Residue changes in a nanobody against bacterial 3-dehydroquinate dehydratase

The target is 3-dehydroquinate dehydratase from a bacterium, an enzyme of the shikimate pathway. The nanobody covers a patch built from several helices and the loops between them. The patch is mixed in character: greasy side chains lie beside acidic and basic ones, and some loop stretches offer mainly their backbone. Nothing here was tested at the bench: the structures are models, and every effect described is a prediction.

Target sequence: MKILLLNGVNMNMLGRRDPALYGTLTLVELEEIVSERAALIGATVVAEQSNCEGKLVDILQQTDADAVVFNAGAYSHYSYALRDCIECIAVPVVEVHMTDIYKRKEFRHTDVLADVCRARFYGNGINSYIEAVDFAVREWGKNE

Starting nanobody sequence: EVQLVESGGGLVQAGGSLRLSCVASGIIIENNIIAWYRQPPGNERDWVATIVKKVIDYADSVKGRFTVSRDNAKNTLYLQMNSLEPEDTATYYCWDLTNKIWGQGTLVTVSS

Co-folded model of the target and the binder:
Amino acid sequence: MKILLLNGVNMNMLGRRDPALYGTLTLVELEEIVSERAALIGATVVAEQSNCEGKLVDILQQTDADAVVFNAGAYSHYSYALRDCIECIAVPVVEVHMTDIYKRKEFRHTDVLADVCRARFYGNGINSYIEAVDFAVREWGKNE
Amino acid sequence: EVQLVESGGGLVQAGGSLRLSCVASGIIIENNIIAWYRQPPGNERDWVATIVKKVIDYADSVKGRFTVSRDNAKNTLYLQMNSLEPEDTATYYCWDLTNKIWGQGTLVTVSS
């Protein structure tokens, strides 16, 4: 089973802040940890990240993955382009947020991707990604 | 059988410190994704921190005050809690995300 791990806007900045305040996790480490978890449960991960909304649309449309684990970053709050893309592609998308968006500023409470995604995991940091991968493998995993 | 046993909870004054332990059996903590969660009285469990290999990820509410460490020889995960506030009052659990196993919890009470 192949999973596209897709991270959107500003996710390349993970780990570039004060480690005493924000921990030591980088995007590369996140990708490695998620890939290793997926391998233990029978999936291969291809990781991509972009700050560009249009590039994220192109990646989603062109992917040959069996499922997508997607943290759109701030785009999740207002990108109808990504919403419409997810709705029109056949590949199931599982949404991720590292933070609990409902404990943040009010403008982050709207999530325009939620109802076109098959599930959503949020508020548990890297655990949200692990839960999303486990869900995707359980729901769409192939037994050979 | 996988078991996680938390300890080190107790009563502490605001501004104080406590160190919690999570001792594991049936797994090697270093090879698993292990997290600290807490459940305030009458509320749902909230994520506190996760350790995977050498990488540690903290919830915003505890960053700068709480520190996770691991002693691989003792197969033990620690949570060092500093600058405790009454809002930190909760039952603290360790969680093995890999095997989906909870510990029994240890109660921390922070008095004003």

Residues are counted sequentially along each chain, so the nanobody numbers are not those of a standard antibody scheme.

On the target, the patch includes the helix residues L21, Y22, E29, I33, E36, R37, I126, N127 and I130, and the loop residues T24, L25, N124 and G125. In the starting model, the nanobody's CDR2 does much of the work. Its K53 forms a salt bridge with E36, V55 rests on L25, E29 and I33, and the backbone of I56 pairs with that of T24. In the framework, D46 forms a salt bridge with K103, while Y37 and W47 cover N124. L97 in CDR3 lies against N127 and I130. This starting nanobody is the first reference.

The first design carries K to R at position 53, in CDR2. K53 holds the salt bridge with the target's E36. The mutation is predicted to be deleterious. The model gives no reliable placement for R53, so its new contacts cannot be read. Arginine keeps the positive charge, so charge alone does not explain the result; the larger side chain may fit less well. The reference is unchanged.

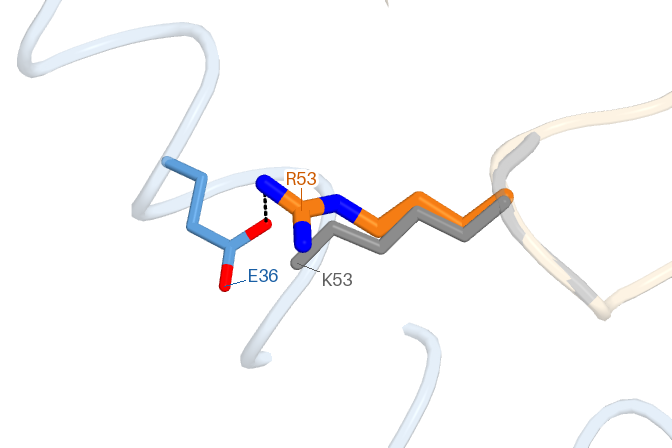
Close-up of K53R near the target's E36, with the old side chain in gray, the new one in orange and the target in blue. Only one of the repeated predictions is pictured each time, with dashes for its possible hydrogen bonds; only those that persist from model to model count as bonds in the text.

The next design combines three CDR2 mutations: T to A at position 50, K to R at position 53 and I to F at position 56. T50 touches I126 and N127 and hydrogen-bonds to N127, K53 pairs with E36, and I56 meets T24 through its backbone. Together they are predicted to be deleterious. None of the three new residues is placed with confidence. Alanine cannot make the side-chain hydrogen bond that threonine can, which may contribute, but the three effects cannot be separated. The reference stays.

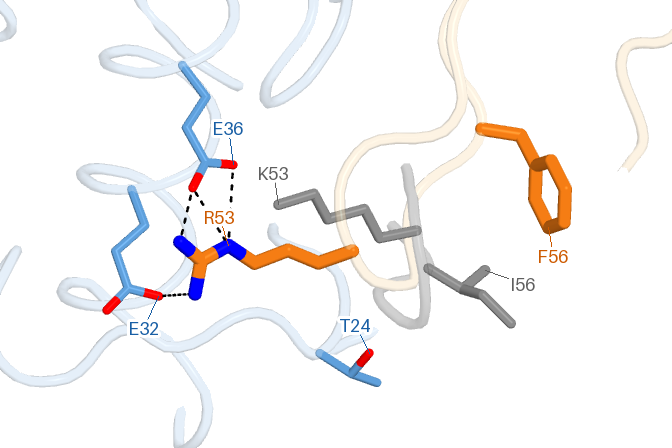
Close-up of K53R and I56F, with the target's T24, E32 and E36.

Another CDR2 triple follows: K to M at position 53, I to Y at position 56 and D to Y at position 57. Besides the contacts of K53 and I56 already described, D57 touches L25, and its side chain hydrogen-bonds to the backbone of I126. The combination is predicted to be deleterious, and the modelled positions of the new side chains are too uncertain to interpret. Methionine has no charge to offer E36, a plausible part of the loss. The reference does not change.

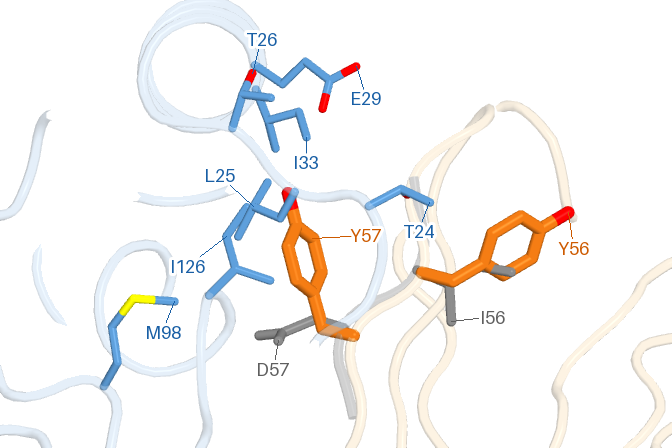
Close-up of I56Y and D57Y laid onto the earlier design's pose, with the target's T24, L25, E29, I33 and I126 among the residues drawn.

The next design has a single mutation, K to D at position 53, again replacing the partner of E36. It is predicted to be deleterious. No trustworthy contacts emerge for D53, but the likely reason is simple: aspartate carries the same negative charge as E36, so attraction would give way to repulsion. The reference keeps K53.

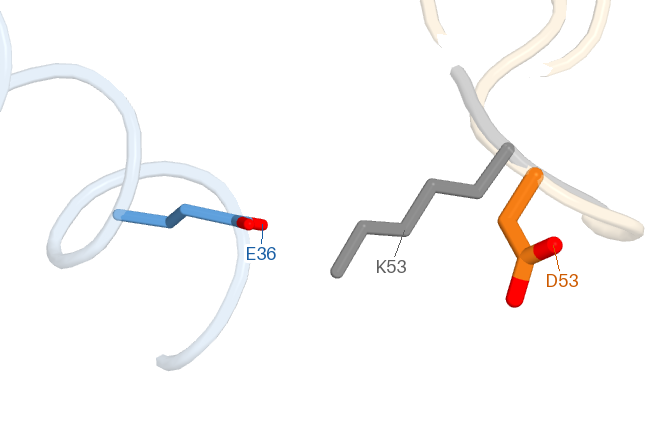
Close-up of K53D near the target's E36.

Now two loops change at once, with V to N at position 52 in CDR2 and L to I at position 97 in CDR3. V52 rests on the target's I33, and L97 lies against N127 and I130. The pair is predicted to be strongly deleterious, and neither new residue has a dependable position. Asparagine is polar and probably a poorer neighbor for the greasy I33, though the share of each mutation is unknown. The reference is kept.

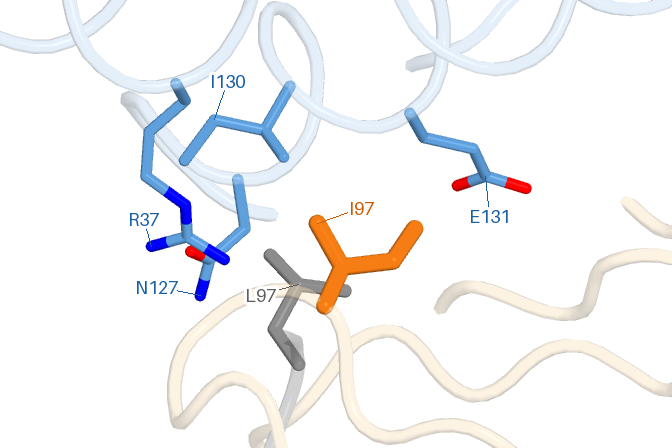
Close-up of L97I, with the target's R37, N127, I130 and E131.

The next design spans all three CDRs: I to V at position 33, Y to W at position 58 and T to S at position 98. The binder's I33 packs against the target's I130, Y58 sits on G23, and T98 makes only slight contact with R37. This combination is predicted to be deleterious, without a clear pose for any of the replacements. Valine is smaller than isoleucine and may fill the space beside I130 less well, but the other two mutations could matter as much. The reference remains the starting nanobody.

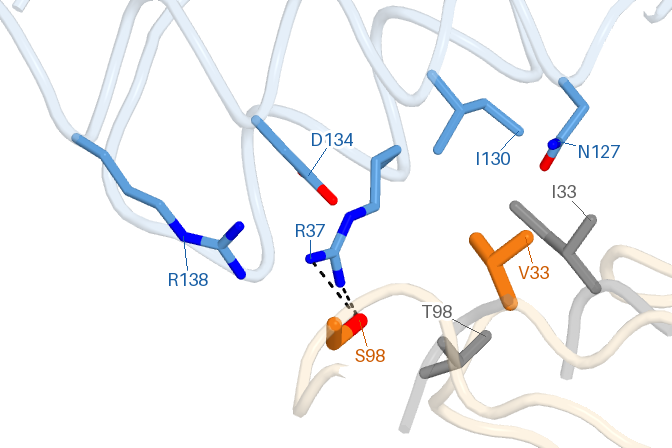
Close-up of I33V and T98S, with the target's R37, N127, I130, D134 and R138.

Position 98 is then changed alone, from T to D. T98, in CDR3, has only that slight contact with R37. The mutation is predicted to be strongly beneficial. In the model, D98 forms a salt bridge with R37, and the likely reason is this match of opposite charges where threonine offers none. T98D is carried forward, and the design that holds it becomes the reference.

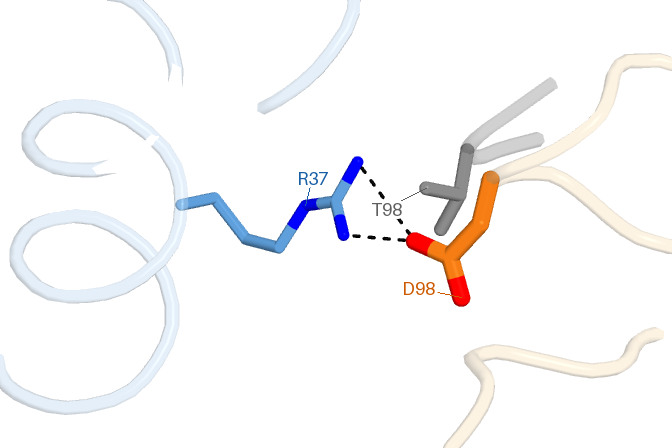
Close-up of T98D near the target's R37.

On this new reference, a design pairs Y to W at position 58 with L to D at position 97. Y58 sits on G23, and L97 lies against N127 and I130. The pair is predicted to be deleterious. D97 does gain a salt bridge with R37, but it also lies close to the target's D134, which has the same charge. W58 has no lasting contact with the target, and the binder's K100 now sits near the like-charged R37. A second acid beside D98 may cost more than it brings, though W58 may share the blame. The reference stays with T98D alone.

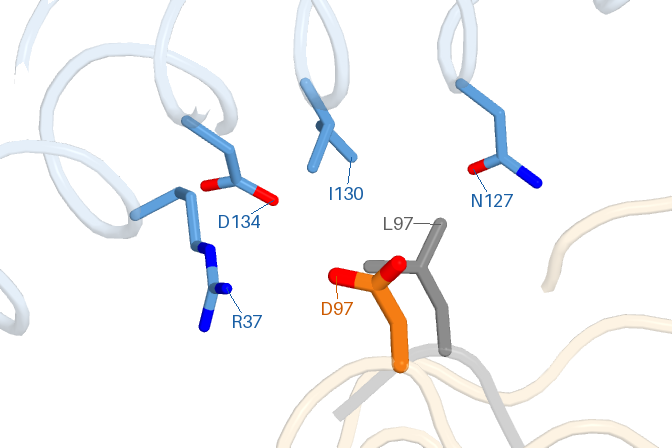
Close-up of L97D, with the target's R37, N127, I130 and D134.

Next come two neighbors in CDR2, I to T at position 56 and D to E at position 57. I56 meets T24 through its backbone, while D57 touches L25 and hydrogen-bonds to the backbone of I126. The pair is predicted to be beneficial. T56 keeps the backbone pairing, extends it to L25, and adds a side-chain hydrogen bond to the backbone of T24. E57 keeps its bond to the I126 backbone and also touches G125 and I126. K63 gains contact with L21, while T50 loses its hydrogen bond to N127. A polar side chain at 56 probably suits this exposed backbone, but the two mutations are not separated. Both are carried forward with T98D.

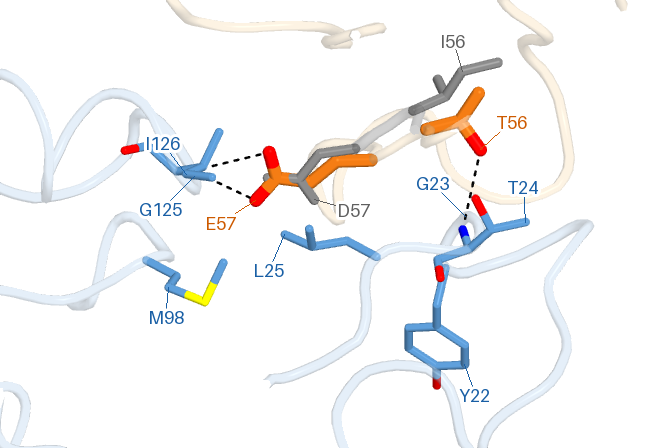
Close-up of I56T and D57E, with the target's G23, T24, L25, G125 and I126 among the residues drawn.

The next design changes I to E at position 33 in CDR1. In the current reference, this residue packs against the target's R37. The mutation is predicted to be strongly deleterious, and E33 cannot be placed reliably. Its charge is opposite to that of R37, so a favorable pairing might seem possible; the prediction suggests that losing the greasy side chain matters more. The reference is unchanged.

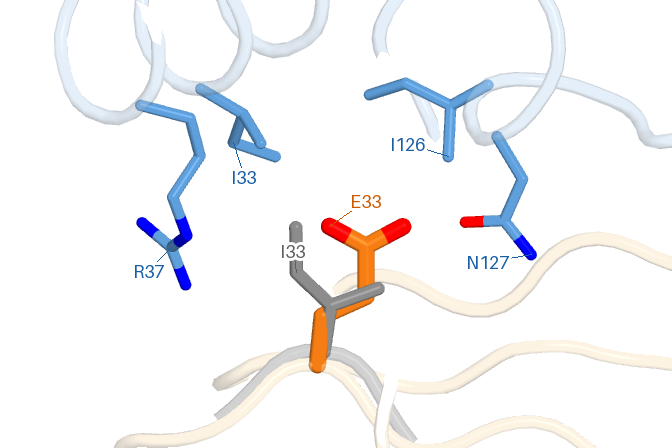
Close-up of I33E laid onto the earlier design's pose, with the target's I33, R37, I126 and N127.

Nearby in CDR1, another design has N to R at position 32. N32 only grazes R37. The mutation is predicted to be deleterious. R32 finds no stable contact with the target, and Y37 loses a hydrogen bond to N127. Arginine has the same charge as R37, so repulsion is a likely reason. N32 stays in the reference.

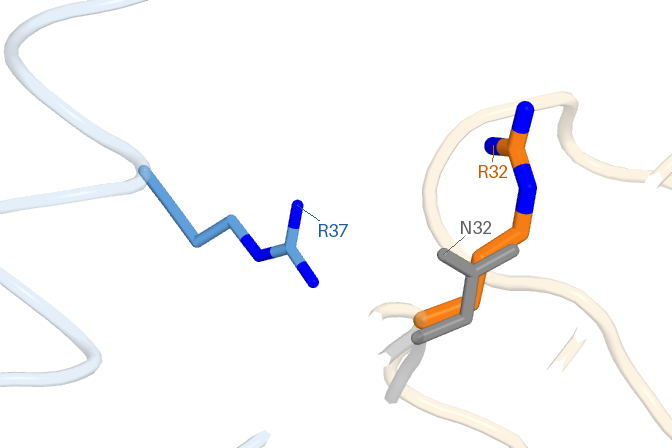
Close-up of N32R near the target's R37.

A triple then joins N to W at position 32, T to N at position 50 and T to N at position 56. N32 grazes R37, T50 lightly touches I126 and N127, and T56 makes its backbone and side-chain bonds around T24 and L25. The combination is predicted to be strongly deleterious. N50 actually gains hydrogen bonds to N127 and to the backbone of N124, but N56 keeps only the backbone pairing with T24, and W32 has no steady contact. The large, greasy tryptophan may be poorly placed near a charged arginine, but the contacts do not settle which mutation does the harm. The reference is kept.

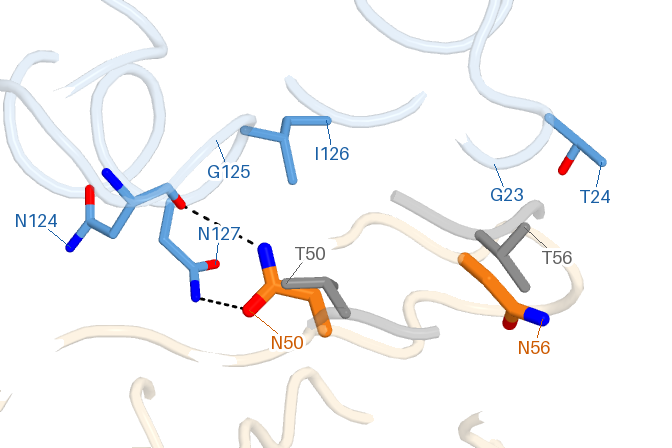
Close-up of T50N and T56N, with the target's G23, T24, N124, G125, I126 and N127.

The next pair is N to Y at position 32 and E to Y at position 57. N32 barely reaches R37, while E57 touches L25, G125 and I126 and bonds to the backbone of I126. The pair is predicted to be strongly deleterious. Neither tyrosine has a reliable pose. Tyrosine is bulkier than glutamate and uncharged, and may not replace what E57 does. The reference stays.

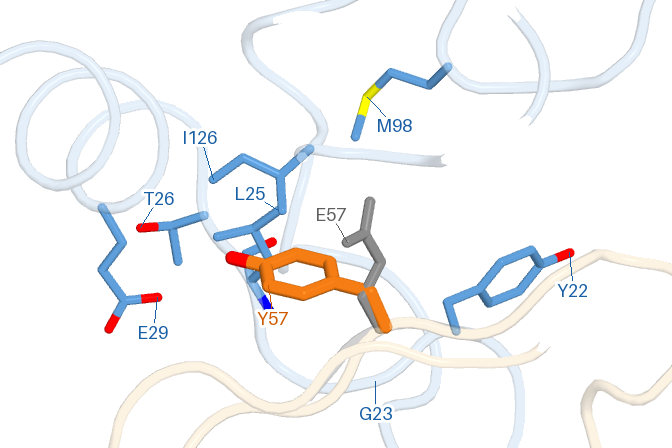
Close-up of E57Y laid onto the earlier design's pose, with the target's Y22, G23, L25, E29 and I126 among the residues drawn.

Three adjacent CDR2 residues change next: T to A at position 56, E to P at position 57 and Y to L at position 58. The first two hold the hydrogen bonds to the backbones of T24 and I126, and Y58 sits on G23. This combination is predicted to be strongly deleterious, with no interpretable positions for the new residues. Alanine and proline have no side-chain group that can hydrogen-bond, so both of those side-chain bonds would be lost. The reference does not change.

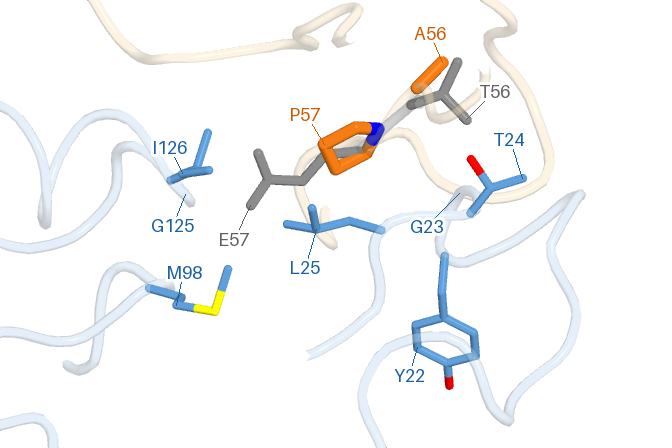
Close-up of T56A and E57P laid onto the earlier design's pose, with the target's G23, T24, L25, G125 and I126 among the residues drawn.

Another triple carries T to R at position 56, E to S at position 57 and L to V at position 97. The old residues bond to T24, bond to I126, and pack on N127 and I130, respectively. Together the mutations are predicted to be strongly deleterious, and the model leaves the new contacts unresolved. Serine is much shorter than glutamate and may fail to reach the I126 backbone, but no single mutation can be blamed. The reference is retained.

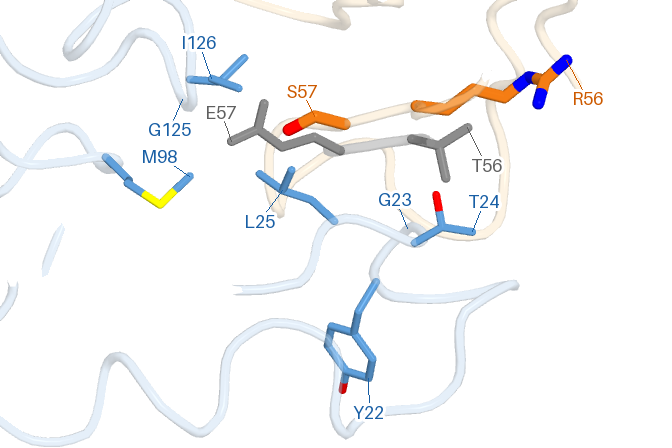
Close-up of T56R and E57S, with the target's G23, T24, L25, G125 and I126 among the residues drawn.

The next design isolates Y to W at position 58, where tyrosine rests on G23. It is predicted to be deleterious, even though W58 touches both Y22 and G23. Y37 loses its hydrogen bond to N127. The added contact does not explain the loss; tryptophan's greater bulk may simply fit less well here. Y58 remains in the reference.

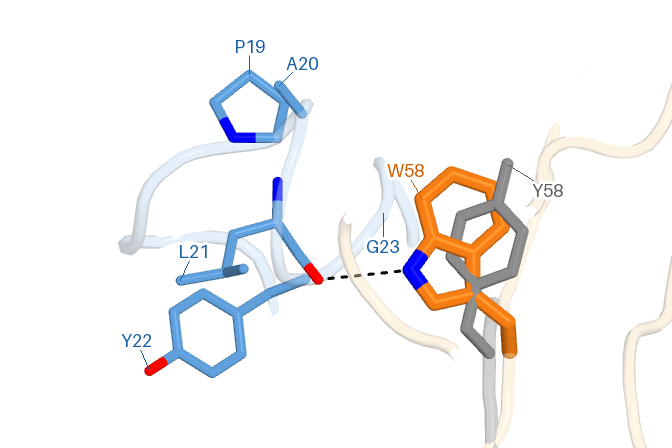
Close-up of Y58W, with the target's P19, A20, L21, Y22 and G23.

A further pair changes T to H at position 56 and D to S at position 98. T56 bonds around T24 and L25, and D98 holds the salt bridge with R37. The pair is predicted to be deleterious. H56 keeps its backbone bonds to T24 but loses the pairing with L25 and the side-chain bond. S98 only brushes R37, since serine has no charge to pair with it, a likely part of the loss. T50 regains a hydrogen bond to N127, without rescuing the design. The reference is unchanged.

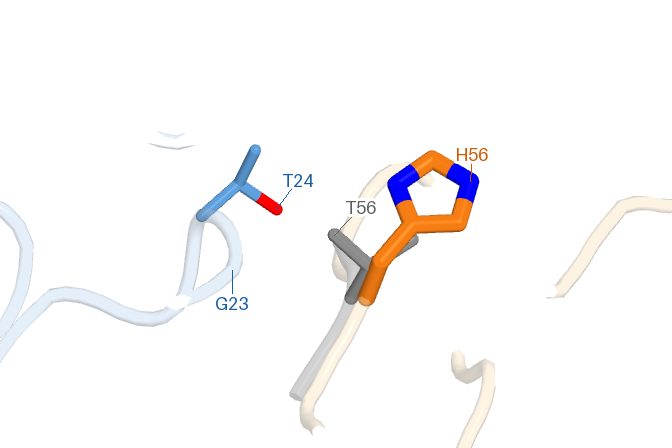
Close-up of T56H, with the target's G23 and T24.

The next design introduces asparagine three times: V to N at position 55, T to N at position 56 and L to N at position 97. V55 packs on L25 and E29, T56 bonds around T24 and L25, and L97 lies on N127 and I130. The combination is predicted to be beneficial. N55 now hydrogen-bonds to T24 and E29, and N56 keeps the bonds of T56 while adding another to T24. N97 retains N127 but gives up I130, which the binder's I33 now covers. Y37 loses its bond to N127, and E57 its contact with L25. The new polar contacts near T24 probably help, but the three mutations are not separated. All three are carried forward.

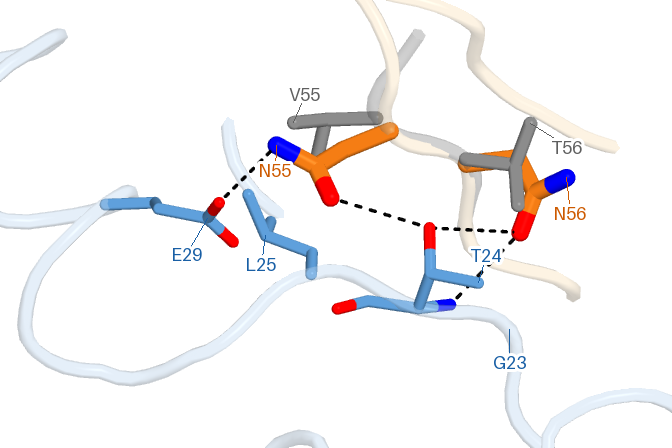
Close-up of V55N and T56N, with the target's G23, T24, L25 and E29.

This is the overall best design, predicted to be strongly beneficial relative to the starting nanobody. It differs from the start by V55N, I56N, D57E, L97N and T98D.

Final nanobody sequence: EVQLVESGGGLVQAGGSLRLSCVASGIIIENNIIAWYRQPPGNERDWVATIVKKNNEYADSVKGRFTVSRDNAKNTLYLQMNSLEPEDTATYYCWDNDNKIWGQGTLVTVSS

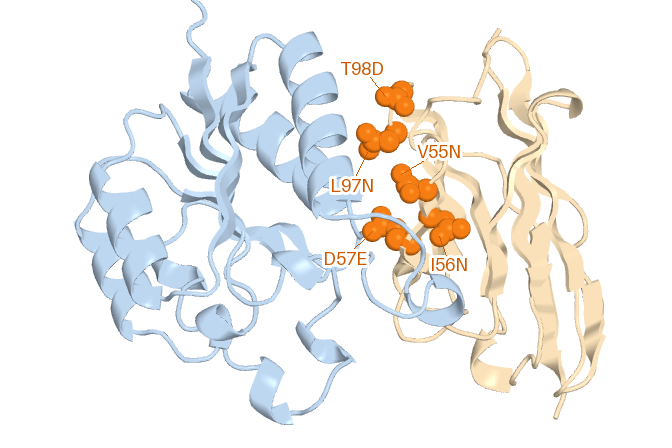
The whole final complex, with the target in pale blue, the nanobody in pale orange and the side chains that differ from the start shown as orange spheres.

What the predictions favor, then, is a binder that matches this patch piece by piece. The clearest lesson is at position 98, where an acid facing R37 is strongly favored on its own. At 53, lysine opposite E36 is preferred: arginine and aspartate each do worse alone, and methionine does worse in company. At 33, a greasy isoleucine is favored; glutamate alone is strongly disfavored, and valine appears only in a losing combination. Tyrosine suits 58 better than tryptophan, and asparagine suits 32 better than arginine.

Other lessons are less certain, because the mutations came together. Around T24 and L25, small polar residues at 55 and 56 appear in the favored designs, though asparagine at 56 also appears in a losing triple. Glutamate at 57, bonding to the I126 backbone, is favored alongside its neighbor, while tyrosine, proline and serine there occur only in losing combinations. At 97, asparagine belongs to a favored trio, but its own effect is unknown. The things to avoid are like charges facing E36 or R37, a charge in place of the isoleucine at 33, and extra bulk at 58.